Q: Which surface of the target does the binder cover?

A: The target is a bacterial pentapeptide repeat-containing protein, and the binder, a nanobody, lies across a patch of its strands and adjoining loops. All structures and binding effects here are computed predictions, not experimental findings.

Q: These are the starting sequences, numbered sequentially rather than by an antibody scheme.

Target: MRRVFVRRRFEGCSFVGAKLNGARLGVEFAGCDFSSANLSRSFATDCRFVNCTFAEANLSDVHFISCVFEGCDFSAVKSLSGSVARSRFVGGVVALAQLEACITDGVVIR

Binder: QVQLVESGGGLVQAGGSLRLSCAASGSIIGTGIAGWYRQAPGKQRELVAAILPGGDIDYADSVKGRFTLSRDNAKNTVYLQMNSLKPEDTAVYYCNVIRGRMYWGQGTQVTVSS

Predicted starting complex, target first:
Amino acid sequence: MRRVFVRRRFEGCSFVGAKLNGARLGVEFAGCDFSSANLSRSFATDCRFVNCTFAEANLSDVHFISCVFEGCDFSAVKSLSGSVARSRFVGGVVALAQLEACITDGVVIR
Amino acid sequence: QVQLVESGGGLVQAGGSLRLSCAASGSIIGTGIAGWYRQAPGKQRELVAAILPGGDIDYADSVKGRFTLSRDNAKNTVYLQMNSLKPEDTAVYYCNVIRGRMYWGQGTQVTVSS
């Protein structure tokens, strides 16, 4: 099942348990809840995630290039792998061990 | 263990073309994220292009309009057609596939002379 969110900005939206596998994600997600979502094989380029929740989300084989994750907590994700090249993780929670299965070329963690 | 083998690199004058191929020893191209990264001397490795299982393709801005990524699932092969080559395209090009785990080729040298 494939979803396309081109040029969409989402604020305060619930994607709890959503089947977003293989989806092309939008431009910005602010305060959105992706808890338990299937985001496997999803992709985004130049996308901003601000204060989003990913508890128990499946983020395997993602393609998140040049994205910004501001205030996002990845400590409770179910899985995280793929490419996050040139992405920035700012003001949230992500452990280096969680990125071991990712391409991290050019990643900034602050 | 699946292996990726790149070919098609070489020396070419600016403005020229090259076609890179990456053949997989197993059926991972059509079900994974497949593409190319490159690394020039003294620089960090960067994404060139990637094709997703659904067929969407992501190109680096520096190659848009000049490079075309494609795949042949029956041959387990991904291709990078590189046109209008510039000296700044000089790098080792690495085939990459992401499917449950990370697969990398050994790299193929592309040298673009001015």
């Amino acid at each position: 099942m494939r979803r396309v969110f081109v040029r969409r900005r989402f604020e305060g939206c619930s994607f709890v348990g959503a089947k977003l596998n293989g989806a092309r994600l939008g431009v910005e997600f602010a305060g959105c809840d992706f808890s338990s979502a299937n985001l496997s094989r999803s992709f985004a380029t130049d996308c901003r995630f601000v204060n989003c929740t990913f508890a128990e989300a499946n983020l395997s084989d993602v393609h998140f290039i040049s994205c910004v994750f501001e205030g996002c907590d990845f400590s409770a994700v179910k899985s995280l792998s793929g490419s996050v090249a040139r992405s920035r993780f700012v003001g949230g929670v992500v452990a280096l061990a969680q990125l071991e299965a990712c391409i991290t070329d050019g990643v900034v963690i602050r | 263990q699946v292996q990726l083998v790149e070919s098609g690199g070489g020396l070419v004058q600016a403005g020229g073309s090259l076609r890179l191929s990456c053949a997989a020893s197993g059926s991972i191209i059509g079900t994974g994220i497949a593409g190319w990264y490159r690394q020039a001397p003294g620089k960090q490795r960067e994404l060139v292009a990637a094709i997703l299982p659904g067929g969407d393709i992501d190109y680096a801005d520096s190659v848009k309009g000049r490079f075309t990524l494609s795949r042949d699932n029956a041959k387990n092969t991904v291709y990078l057609q590189m046109n209008s080559l510039k000296p700044e395209d000089t790098a080792v090009y690495y085939c990459n596939v992401i499917r449950g785990r990370m697969y990398w080729g050994q790299g193929t040298q592309v040298t673009v002379s001015s």

Each binder mutant is compared with the incumbent, the best design so far. What does M102L do to affinity?

A: It is predicted to raise it, so this mutant becomes the incumbent. Both side chains at this CDR3 position rest against the target's I103. Leucine is less flexible, so it may make the same hydrophobic contact at a lower cost in ordering.

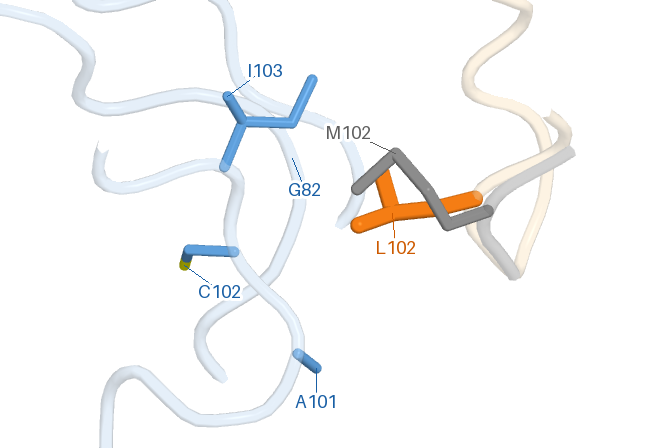
M102L near target G82, A101, C102 and I103, with the old side chain gray, the new one orange and the target's residues blue. Each close-up shows one of several predicted models, with close polar atoms joined by dashes; only those that persist from model to model count as bonds in the text.

Q: Suppose I98K were present. Would this be a poorer binder?

A: Yes, a far poorer one by prediction. I98, in CDR3, sits against the target's D61 and G82, whereas the lysine mutant has no reliable placement. Pairing with D61 might look attractive, but a long, charged chain probably cannot replace isoleucine's compact fit.

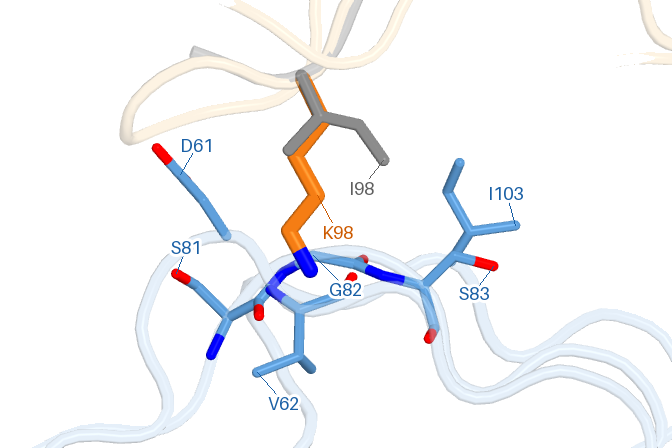
I98K laid onto the incumbent's pose, near target D61, G82 and S83.

Q: Would I98L likely compromise the hold on the target?

A: Yes, severely, according to the model, which settles on no convincing complex. Leucine matches isoleucine in size and hydrophobicity but branches one carbon farther out, suggesting that shape matters beside the target's D61 and G82.

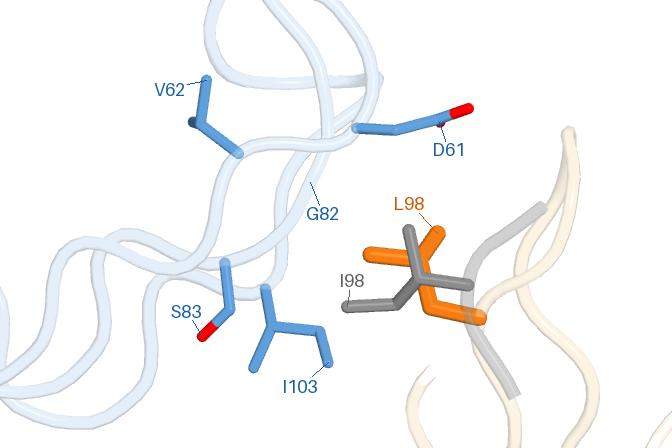
I98L near target D61, G82 and I103.

Q: Should I worry that I33V might wreck binding?

A: Binding is predicted to worsen. I33, in CDR1, only grazes the target's D61, V62 and H63, while the smaller valine nestles against H63. The contacts alone don't explain the loss.

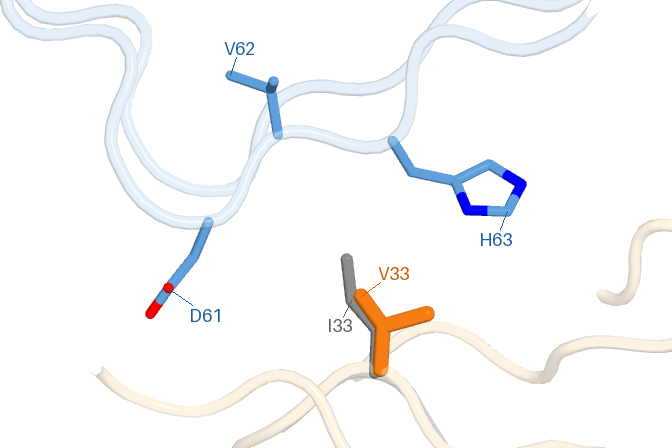
I33V beside target D61, V62 and H63.

Q: What does I98D do to affinity?

A: It lowers predicted affinity sharply, leaving no dependable binding arrangement. Aspartate would put a negative charge where isoleucine meets the target's acidic D61, probably adding repulsion to the loss of packing.

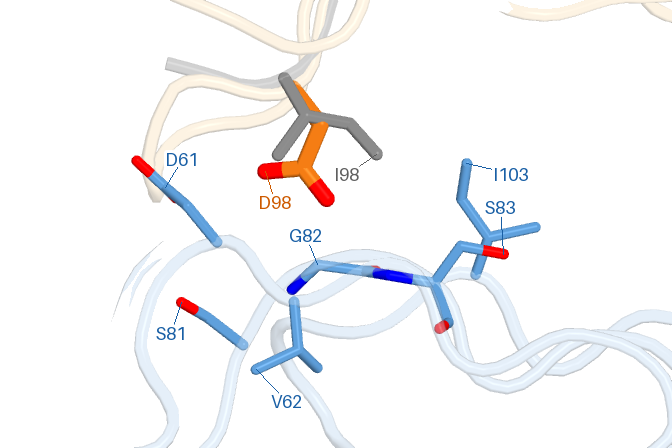
I98D laid onto the incumbent's pose, near target D61, G82 and S83.

Q: Suppose the binder carried N96D. Would it be poorer?

A: Yes, much poorer in the prediction, with no trustworthy placement. N96, at the base of CDR3, just brushes the target's I103. Aspartate is nearly the same shape, so the trouble may be a charge sheltered from water beside a hydrophobic residue.

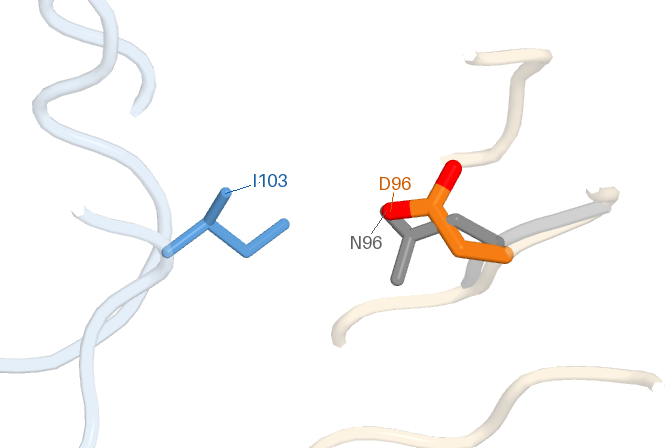
N96D laid onto the incumbent's pose, near target I103.

Q: Would D58N likely compromise the hold?

A: Yes, the modelled hold weakens greatly. D58, in CDR2, hydrogen-bonds to the target's T45 and H63, and with asparagine the complex becomes uncertain. An amide removes the charge and swaps an acceptor for a donor, so these partners seem to need the carboxylate.

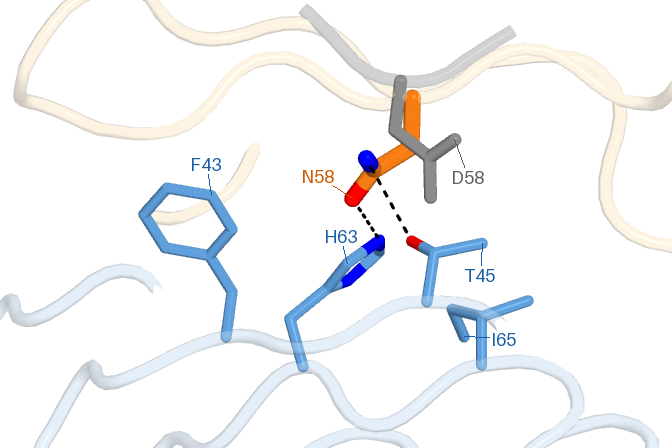
D58N near target T45 and H63.

Q: I'm worried about D56R. Should I be?

A: Yes, weaker binding is expected. D56, also in CDR2, forms salt bridges with the target's R2 and R24. Arginine lies against target R24 and F43, but trading attraction for neighbouring positive charges probably outweighs that packing.

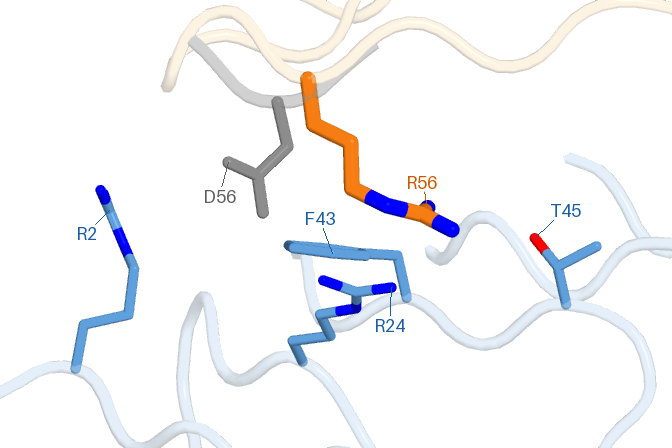
D56R near target R2, R24 and F43.

Q: What does I33L do to affinity?

A: Predicted affinity drops steeply. Isoleucine's light touch on the target's D61, V62 and H63 gives way to no credible pose. With valine also losing ground, isoleucine's particular shape may help support the binder's own loops.

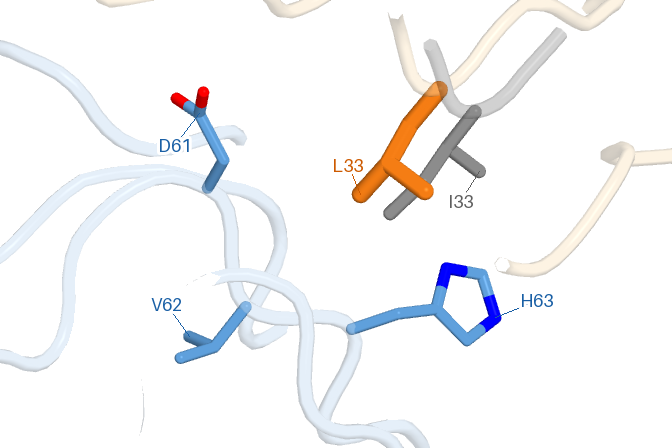
I33L beside target D61, V62 and H63.

Q: Suppose T31E were present. Would this be a poorer binder?

A: No, a far better one by prediction, and it becomes the incumbent, with M102L retained. Neither threonine nor glutamate at this CDR1 position keeps a steady contact with the target, so contacts don't account for the gain. Long-range attraction to the target's arginines, or an effect on loop shape, is only a guess.

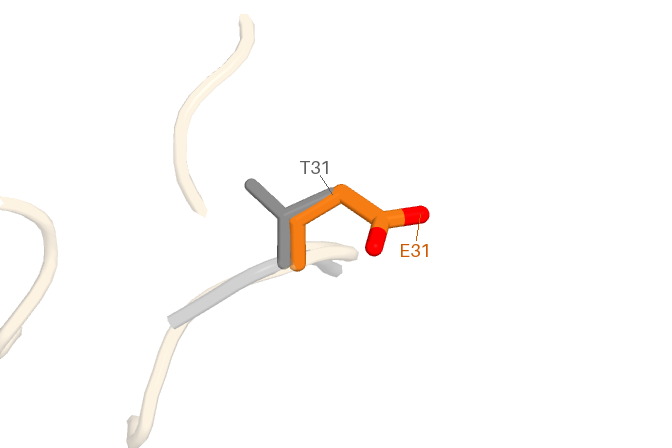
T31E, with no target residue close enough to be drawn.

Q: Would D58Y likely compromise the hold?

A: Yes, the predicted loss is large, and no clear binding mode emerges. A bulky, neutral ring probably cannot reproduce aspartate's hydrogen bonds to the target's T45 and H63. As with asparagine, the carboxylate appears to be missed.

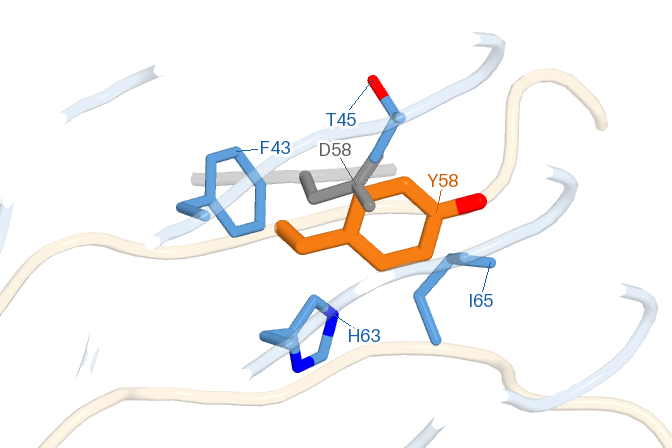
D58Y near target F43, T45, H63 and I65.

Q: Should I worry that P53I might wreck binding?

A: Yes, binding is predicted to worsen greatly. P53, in CDR2, rests on the target's R41 and F43, and its backbone hydrogen-bonds to target R2. The isoleucine mutant cannot be placed with confidence, perhaps because proline's ring holds the loop in the shape those contacts require.

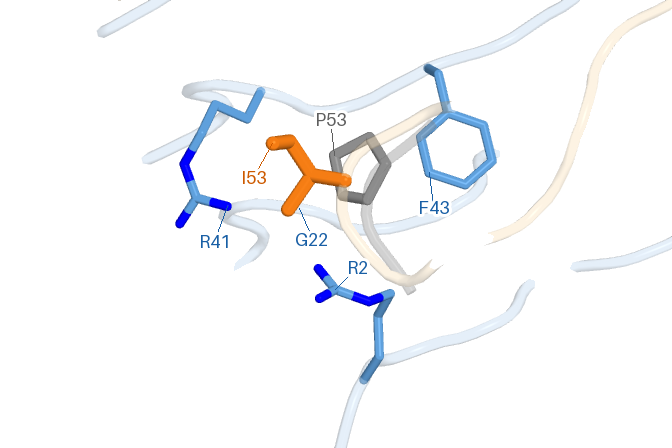
P53I laid onto the incumbent's pose, near target R2, R41 and F43.

Q: What does I98M do to affinity?

A: It lowers it in the model. The side chain's contacts shift from the target's D61 and G82 to G82 and S83. Flexible methionine seems able to adapt to the site without matching isoleucine's fit.

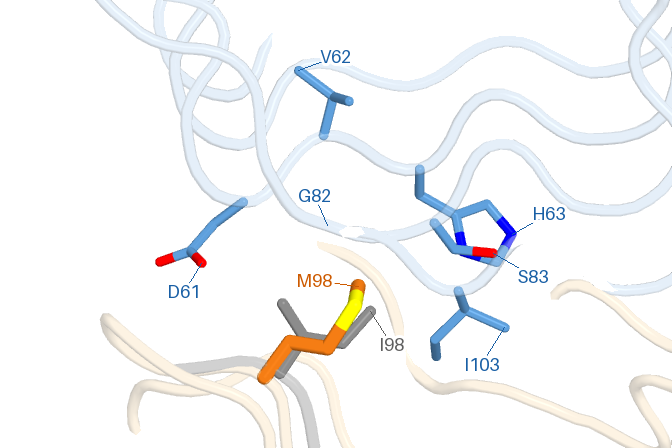
I98M near target D61, G82 and S83.

Q: Suppose I98L were present now, alongside T31E. Would the binder be poorer?

A: Yes, again far poorer by prediction. Isoleucine's seat against the target's D61 and G82 gives way to an unresolved complex, so the preference for its shape appears to hold with or without T31E.

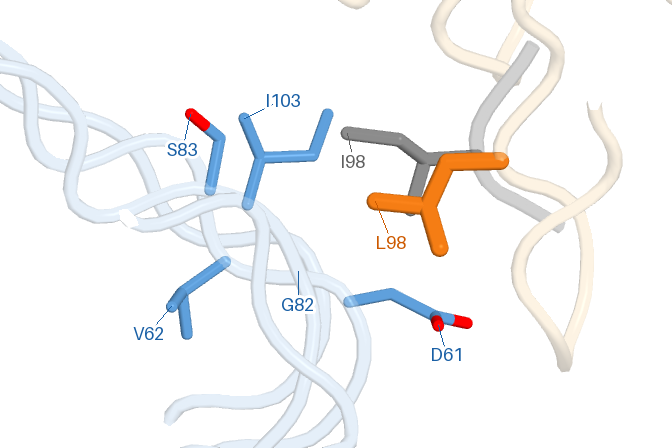
I98L near target D61, V62, G82, S83 and I103.

Q: Would L52T likely compromise the hold?

A: Yes, the computed hold is much weaker. L52, in CDR2, spans the target's F43 and H63, while threonine reaches only F43. The binder's I33 picks up contact with H63, but its P53 loses target R41. A short, polar side chain probably covers these rings too poorly.

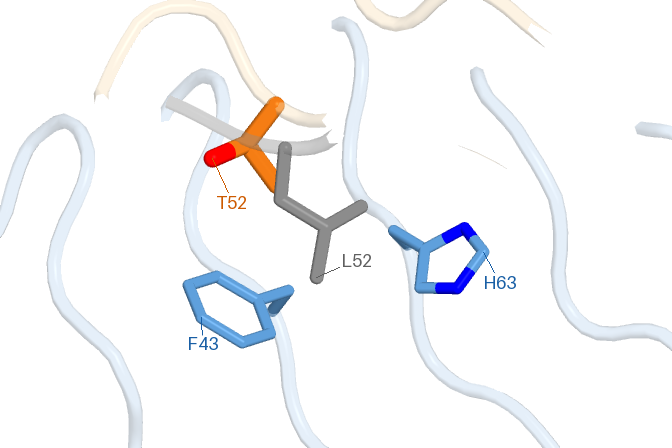
L52T beside target F43 and H63.

Q: I'm worried about D56Y. Should I be?

A: Yes, binding is predicted to decline. Aspartate forms a salt bridge with the target's R24 and touches F43; tyrosine hydrogen-bonds to R24 and leans on both. The binder's D58 and I98 also gain packing against target H63 and S83, respectively. As with arginine, added contact apparently fails to make up for the negative charge.

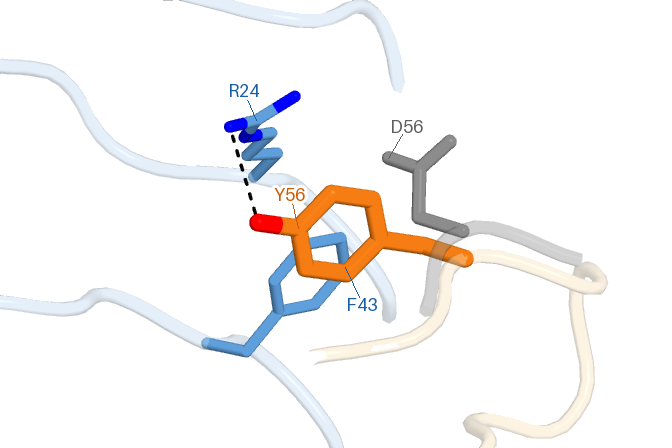
D56Y beside target R24 and F43.

Q: Which design comes out best overall?

A: M102L+T31E, which has a confidently modelled interface and is predicted to bind far better than the starting design.

Its sequence is: QVQLVESGGGLVQAGGSLRLSCAASGSIIGEGIAGWYRQAPGKQRELVAAILPGGDIDYADSVKGRFTLSRDNAKNTVYLQMNSLKPEDTAVYYCNVIRGRLYWGQGTQVTVSS

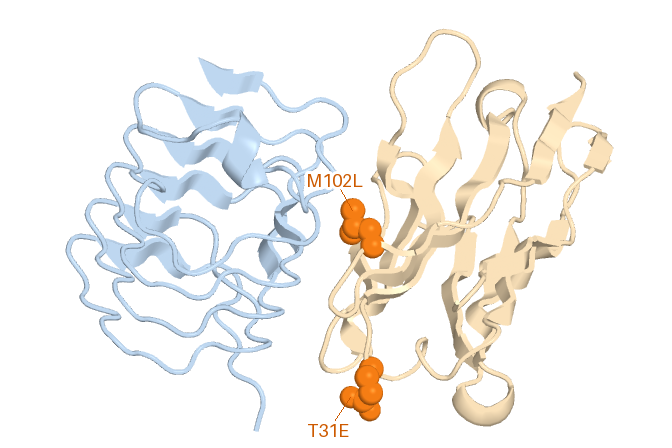
The whole final complex, with the target pale blue, the binder pale orange and the M102L+T31E side chains as orange spheres.

Q: What does this target want from a binder?

A: The predictions favor a CDR2 with aspartate at 58 for the target's T45 and H63, aspartate at 56 for R24, and L52 and P53 covering F43. In CDR3, they favor isoleucine at 98 against target D61 and G82, leucine at 102 against I103, and neutral asparagine at 96. In CDR1, they prefer isoleucine at 33 and glutamate at 31, the latter for unclear reasons.

Other binder residues contribute contacts but go untested: Y37 and W104 meet target I103, L47 meets I65, R45 pairs with D105, and the backbone of G100 hydrogen-bonds to D61.

The predictions argue against removing either CDR2 aspartate, placing charge at 96 or 98, shrinking L52 to threonine or giving up P53. They also discourage treating similar hydrophobic residues as interchangeable at 33 and 98, where shape appears to matter.